Researcher: The target has a single tryptophan, on a strand flanked by loops. What is this protein, and what faces it?

Modeller: It is a Rieske (2Fe-2S) protein from Pseudomonadota, paired with a nanobody. Every structure and outcome here comes from computed models of the complex rather than from measurement.

Researcher: I number both chains sequentially, without an antibody scheme.

Target: MPDFKDVLPLDRIPPGKSTTVEVDGKTVALFNVDGTIHAIADACLHAGQSLGYGILQGKVVRCRAHGWRYDVTTGEIVGVPGSGVACYQARVENGQVQVAVA

Starting nanobody: QVQLQESGGGLVQPGGSLRLSCAASGSISSVNIMGWYRQTPGNQRELVATIDPYDEPRYADSLKGRFTISRENAENTVYLQMNSLKPEDTAIYYCKYLELGRRAGFEEYWGQGTQVTVSS

A model of the two together, with the target as the first chain:
């Protein structure tokens, strides 16, 4: 049973933008890809740099520290299927972005 | 430079359980992803589960909570607890070690595989 929590208004994350929020003790990166919100764990696997403040192009975010790239729709490292950061469920309800981390 | 030793495979009846383990040795990096993949004849290896440097697991969607990956505190051994096994879980299970480099490079190491057979 997903336990969705409101995290921020949708209009604070327009298409092509990303940010970082705290949800149930976890730091989560949010990405608006063409109107769909995706949520992944915020810490880059290599050095912990925030992915929510990374460089988003399409569905790929690039970590600003060492250039690690992730598909934000799956959390996977680009080029390494099956390996990546946690991917969380996200949705929009009543103008609010909601995330379930558990 | 990294050697992987899998164990715990075998023959089990449907509904049964197995626990796989994979011990890594050699030049172990603290920044690694370990996990399990499986392969049936004529098919490519498919993801089962991985565990990242922060001990966060990731699972293939199709496994529906029947498998649990964990890592021992020493961080050189990962386990896959496999419950409610079905004939479709029959495969060679491979341990994988993925080392993450400082310049977005990576190296992959694979174990030799352990056979899991689920048959009545």
């Amino acid at each position: 049973m997903p336990d969705f929590k409101d995290v921020l208004p949708l209009d604070r994350i327009p298409p092509g933008k990303s940010t970082t929020v705290e949800v149930d003790g976890k730091t989560v990166a949010l990405f608006n890809v063409d109107g769909t919100i995706h949520a992944i764990a915020d810490a880059c696997l290599h050095a912990g740099q925030s992915l929510g403040y990374g460089i988003l192009q399409g569905k790929v975010v690039r970590c600003r520290a060492h250039g690690w790239r992730y598909d934000v729709t799956t959390g996977e490292i680009v080029g390494v299927p099956g390996s990546g950061v946690a991917c969380y469920q996200a949705r929009v309800e009543n103008g609010q972005v909601q995330v379930a981390v558990a | 430079q990294v050697q992987l030793q899998e164990s715990g495979g075998g023959l089990v009846q449907p509904g049964g359980s197995l626990r796989l383990s994979c011990a890594a040795s050699g030049s172990i990096s603290s920044v690694n992803i370990m996990g399990w993949y499986r392969q049936t004849p004529g098919n490519q290896r498919e993801l089962v589960a991985t565990i990242d440097p922060y001990d966060e697991p990731r699972y293939a969607d199709s496994l529906k909570g029947r498998f649990t990956i964990s890592r021992e505190n020493a961080e050189n051994t990962v386990y896959l607890q496999m419950n409610s096994l079905k004939p479709e879980d029959t495969a060679i299970y491979y341990c994988k070690y993925l080392e993450l480099g400082r310049r977005a490079g990576f190296e992959e190491y694979w174990g030799q595989g352990t056979q899991v057979t689920v048959s009545s």

The nanobody's L98 and A104, both in CDR3, rest against the target's V80 and W68, respectively. What does L98I/A104P do?

Modeller: It is predicted to be deleterious, and no reliable pose emerges. Isoleucine branches near the backbone and proline constrains it, so either might distort the loop.

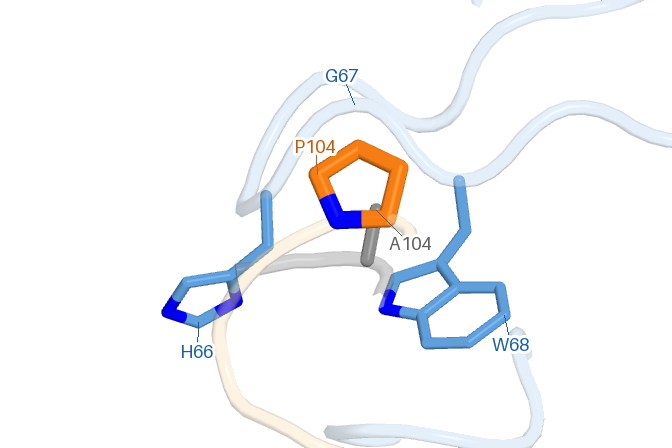
A104P beside target H66, G67 and W68, with the old side chain gray, the new one orange and target residues blue. Throughout, dashed lines are the polar contacts of just the one model drawn; only those that persist from model to model count as bonds in the text.

Researcher: Also in CDR3, G101 hydrogen-bonds through its backbone to the target's H46 and W68, while G105 grazes W68. How about G101K/G105T?

Modeller: This variant is predicted to be beneficial and becomes the best design so far. Both new side chains make only glancing contact. The nanobody's L100 gains packing on target H46, while its T50 loses a hydrogen bond to target G82. Replacing two glycines may steady the loop, though their effects cannot be separated.

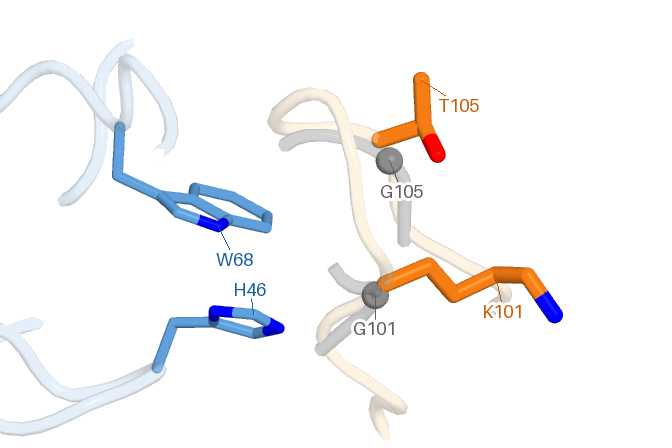
G101K/G105T with target H46 and W68.

Researcher: With that pair kept, Y54 in CDR2 lies against target A43 and L45 and hydrogen-bonds to the backbone of C44 and G48. R102 in CDR3 just brushes target H46. And Y54D/R102Y?

Modeller: The predicted effect is deleterious, with no dependable placement. Aspartate probably lacks the tyrosine's reach and packing surface, but R102Y may contribute too.

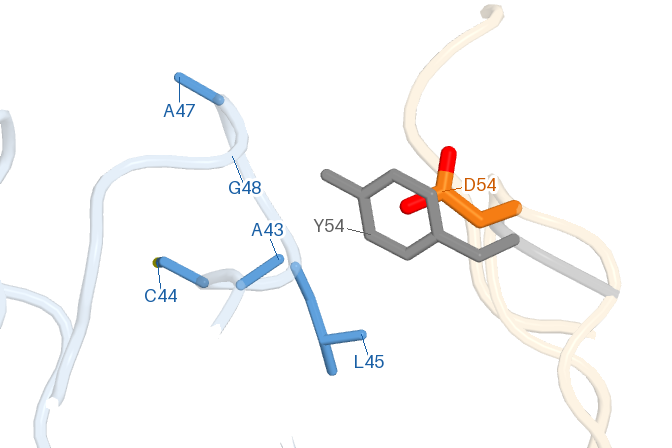
Y54D near target A43, C44, L45 and G48.

Researcher: L100 in CDR3 nestles against the target's L45, H46 and W68. What happens with L100E?

Modeller: It is predicted to be deleterious, leaving the pose uncertain. Burying a carboxylate in this largely nonpolar patch is likely to be costly.

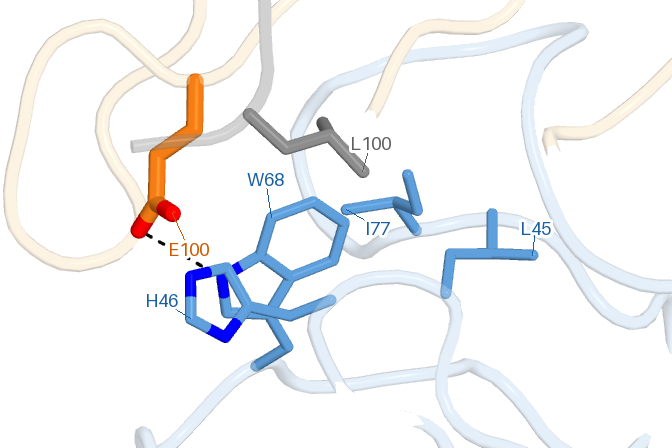
L100E among target L45, H46, W68 and I77.

Researcher: I33 in CDR1 touches target L45. R58 in CDR2 hydrogen-bonds to the backbone of target T74 and V85 and forms a salt bridge with E76. What about I33M/R58M?

Modeller: Together they are predicted to be deleterious, and the complex is not confidently modelled. Methionine cannot reproduce arginine's polar bonds, a plausible cause, although I33M is not isolated.

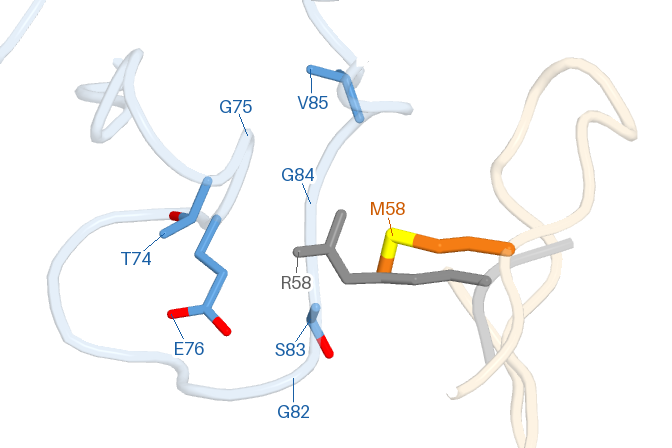
R58M facing target T74, E76 and V85.

Researcher: D52 in CDR2 sits against target L45, and A104 against W68. How does D52E/A104S fare?

Modeller: The prediction is strongly deleterious, without a trustworthy pose. Glutamate may push its charge too far into the interface, and serine adds polarity beside the tryptophan ring.

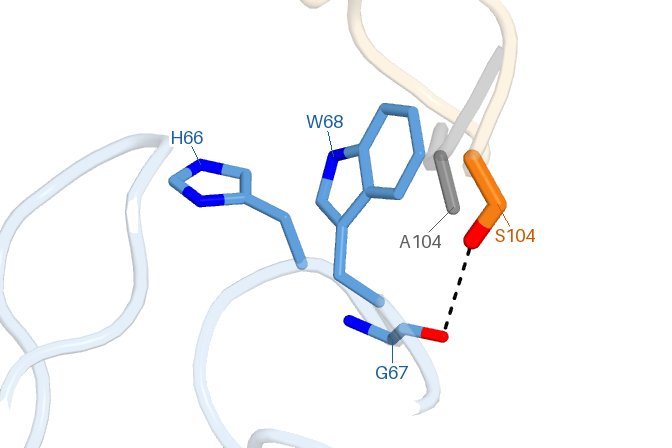
A104S next to target H66, G67 and W68.

Researcher: R58D/F106L changes the arginine bonded to target T74, V85 and E76, plus a CDR3 phenylalanine lying on target W68 and V80. The result?

Modeller: It is predicted to be highly deleterious, and no clear binding mode remains. Aspartate could be repelled by E76 and the backbone carbonyls, while leucine offers less surface than phenylalanine.

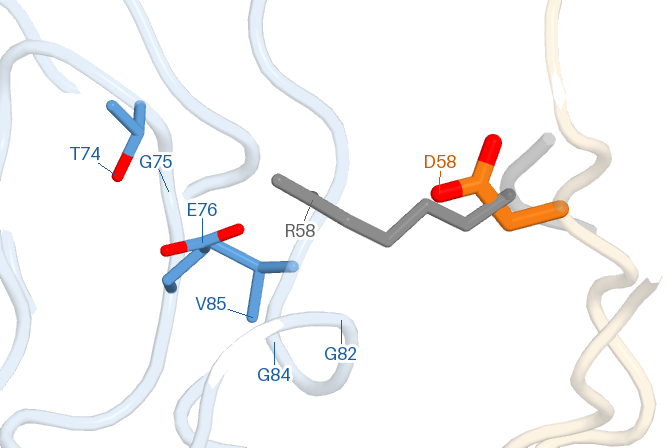
R58D with target T74, E76 and V85.

Researcher: V31 in CDR1 contacts target H46, and D52 contacts L45. What comes of V31T/D52E?

Modeller: That is predicted to be strongly deleterious, with the placement unresolved. D52E recurs with a different partner, which makes it suspect, though threonine also makes position 31 more polar.

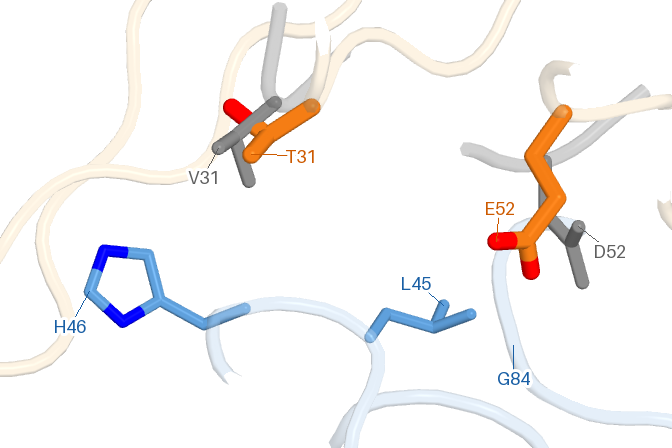
V31T/D52E near target L45, H46 and G84.

Researcher: And V31F/R58E, changing the valine on target H46 and the arginine that reaches T74, V85 and E76?

Modeller: A large deleterious effect is predicted, with no credible pose. Phenylalanine may crowd H46. Both acidic replacements at 58 accompany bigger setbacks than methionine does, which suggests charge repulsion, but each has a companion mutation.

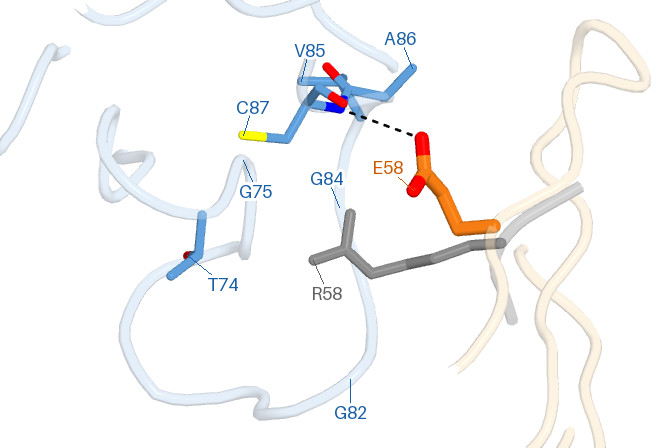
R58E beside target T74, G84 and V85.

Researcher: L98 leans on the target's V80. What does L98Q do alone?

Modeller: It is predicted to be severely deleterious, and the nanobody finds no convincing position. Glutamine's amide probably gives up water without finding a polar partner on the valine.

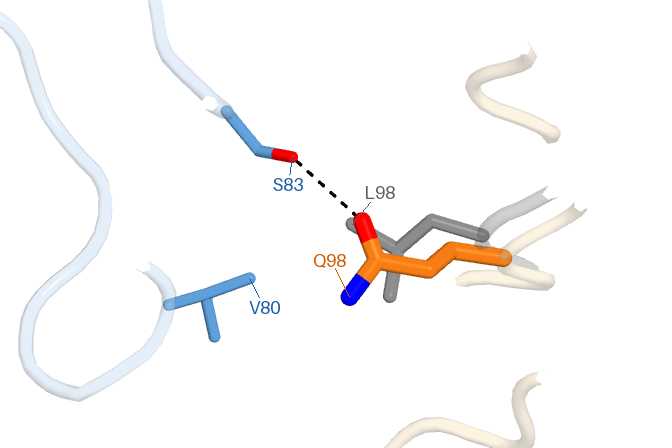
L98Q with target V80 and S83.

Researcher: Y54 covers target A43 and L45 and bonds to the backbone of C44 and G48. What about Y54L?

Modeller: The mutation is predicted to be deleterious. Leucine keeps no consistent contact with the target, so being hydrophobic seems insufficient without the ring's reach and its hydroxyl.

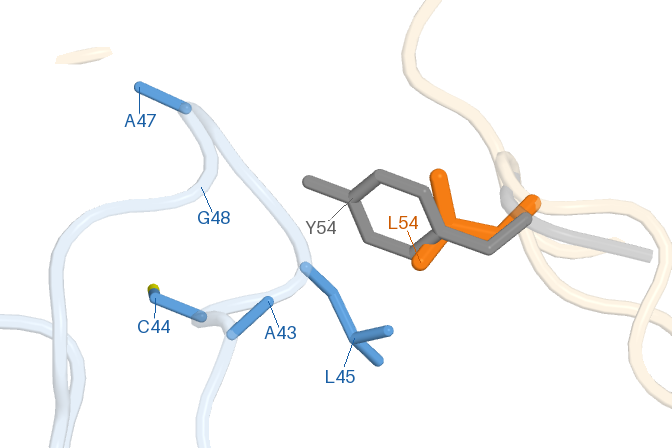
Y54L near target A43, C44, L45 and G48.

Researcher: Back at the leucine on target V80, how does L98F compare?

Modeller: It is predicted to be deleterious, even though phenylalanine keeps V80 and also reaches the target's W68 and I77. The contacts do not explain this; perhaps the ring crowds neighbouring CDR3 residues.

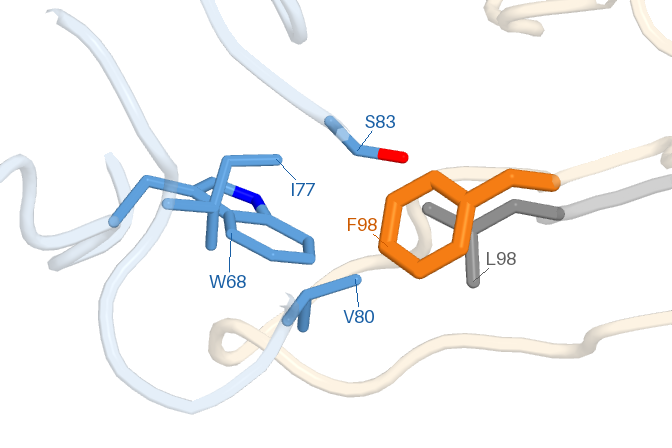
L98F among target W68, I77, V80 and S83.

Researcher: D52 meets target L45, while R102 skims H46. What is expected for D52E/R102L?

Modeller: The pair is predicted to be strongly deleterious and yields no reliable pose. D52E now shares this outcome across three different partners, so glutamate is the likely problem.

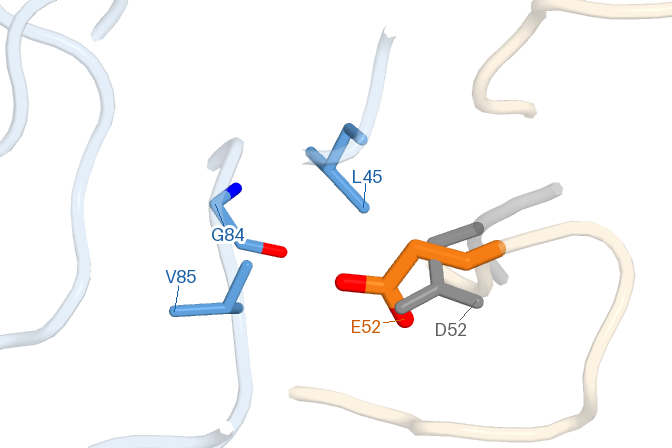
D52E beside target L45, G84 and V85.

Researcher: Y54T/T105A changes the tyrosine on the target's A43 to G48 loop and the threonine that grazes W68. How does it do?

Modeller: Its predicted effect is deleterious. T54 has no lasting target contact and A105 still only grazes W68, though the nanobody's framework Y37 gains a hydrogen bond to the backbone of target P81. As with leucine, the shorter side chain at 54 probably falls short.

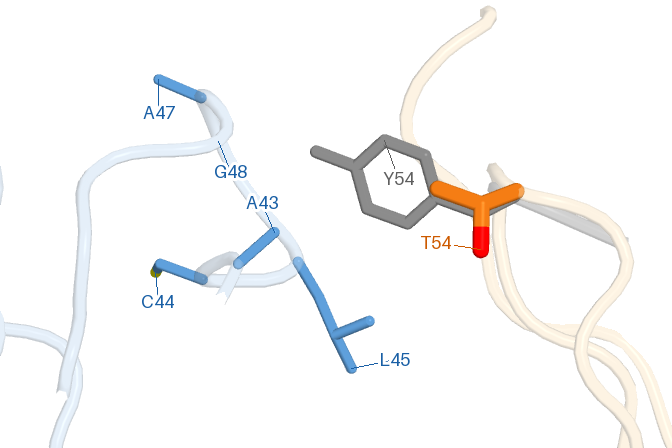
Y54T with target A43, C44, L45 and G48.

Researcher: What about D52N, at the aspartate against target L45?

Modeller: It is predicted to be beneficial, giving a new best design so far. N52 stays on L45 and adds a hydrogen bond to the backbone of target G84. The nanobody's T50 regains its bond to G82, I33 shifts from L45 to S83, Y54 loses its bond to G48, and E56 trades a salt bridge with target K26 for a bond to the A86 backbone. Asparagine likely suits the spot because it keeps aspartate's size, drops the charge and can donate a hydrogen bond.

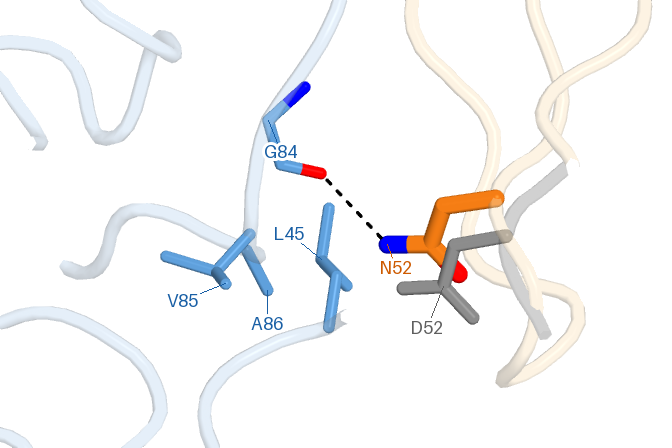
D52N near target L45, G84, V85 and A86.

Researcher: With N52 kept, Y54 touches target A43 and L45 and bonds to C44, while E56 in CDR2 rests on and bonds to A86. And Y54L/E56A?

Modeller: This variant is predicted to be deleterious. L54 retains only L45, and A56 scarcely reaches A86. Both lose backbone hydrogen bonds, which may account for it, and Y54L is already unfavorable alone.

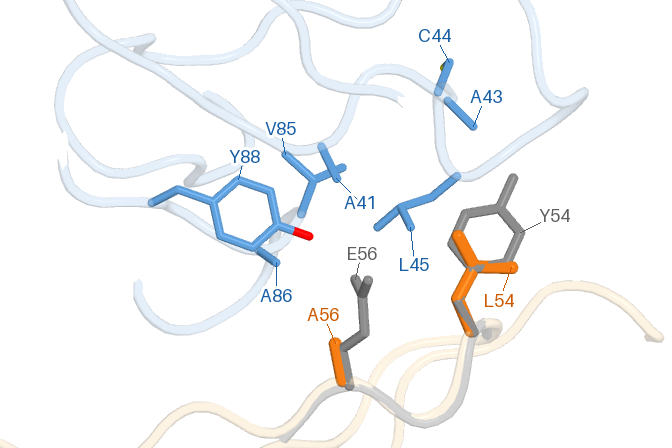
Y54L/E56A with target A43, C44, L45 and A86.

Researcher: L100 now spans target L45 and W68, and T105 brushes W68. What does L100V/T105I give?

Modeller: The prediction is deleterious. V100 holds W68 but loses L45, and I105 makes no stable contact. The nanobody's F106 gains target I77, while V31 loses H46. Valine seems too short to bridge the patch, although T105I may share responsibility.

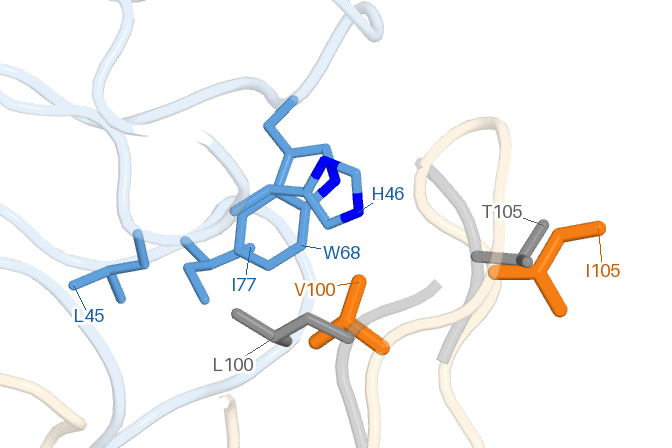
L100V/T105I near target L45, H46, W68 and I77.

Researcher: E56 packs and hydrogen-bonds at target A86. A104 lies on target G67 and W68, with a backbone-to-backbone bond to H66. How about E56Q/A104I?

Modeller: These are predicted to be beneficial, and both are kept. Q56 preserves the A86 contacts, and I104 lies on G67 and W68 without the H66 bond. The nanobody also loses Y54's bond to C44, K101's backbone bond to W68 and F106's packing on W68, so the contact changes do not explain the gain. A larger nonpolar side chain on the tryptophan could help, as could shedding a charge.

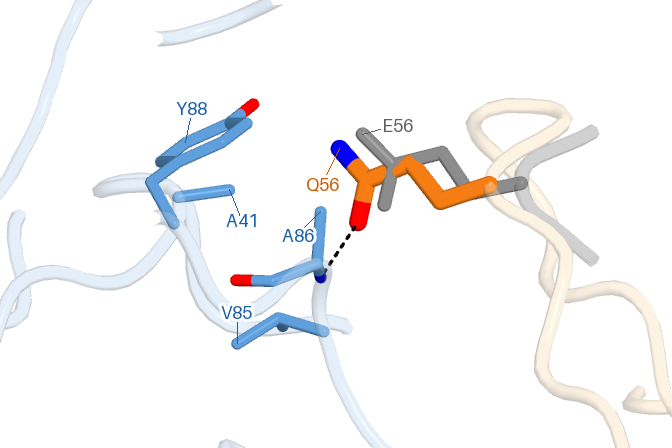
E56Q beside target A41, V85, A86 and Y88.

Researcher: Which design comes out best overall?

Modeller: The one carrying D52N/E56Q/G101K/A104I/G105T. It is predicted to be much better than the start, with moderate confidence in the modelled interface.

Final nanobody: QVQLQESGGGLVQPGGSLRLSCAASGSISSVNIMGWYRQTPGNQRELVATINPYDQPRYADSLKGRFTISRENAENTVYLQMNSLKPEDTAIYYCKYLELKRRITFEEYWGQGTQVTVSS

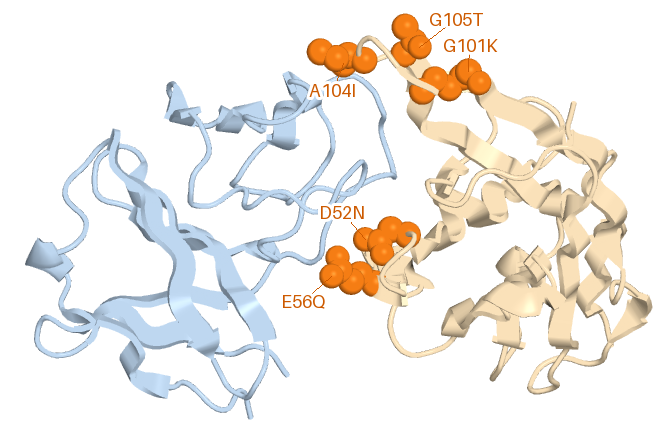
The final complex, with the target pale blue, the nanobody pale orange and side chains that differ from the start as orange spheres.

Researcher: So what does this target want from a binder?

Modeller: The predictions favor nonpolar side chains of the right shape over the target's L45, W68 and V80: leucine at nanobody positions 98 and 100, supported by V31, I33, I104 and F106. They favor tyrosine at 54 against target A43 and L45, and hydrogen bonds from T50, N52, Q56 and R58 to the target backbone at T74 and along G82 to A86.

They disfavor glutamine or phenylalanine at 98, glutamate at 100 and smaller residues at 54. Glutamate at 52 and acids at 58 also look worth avoiding, though that evidence comes from paired mutations, as does the support for Q56, K101, I104 and T105.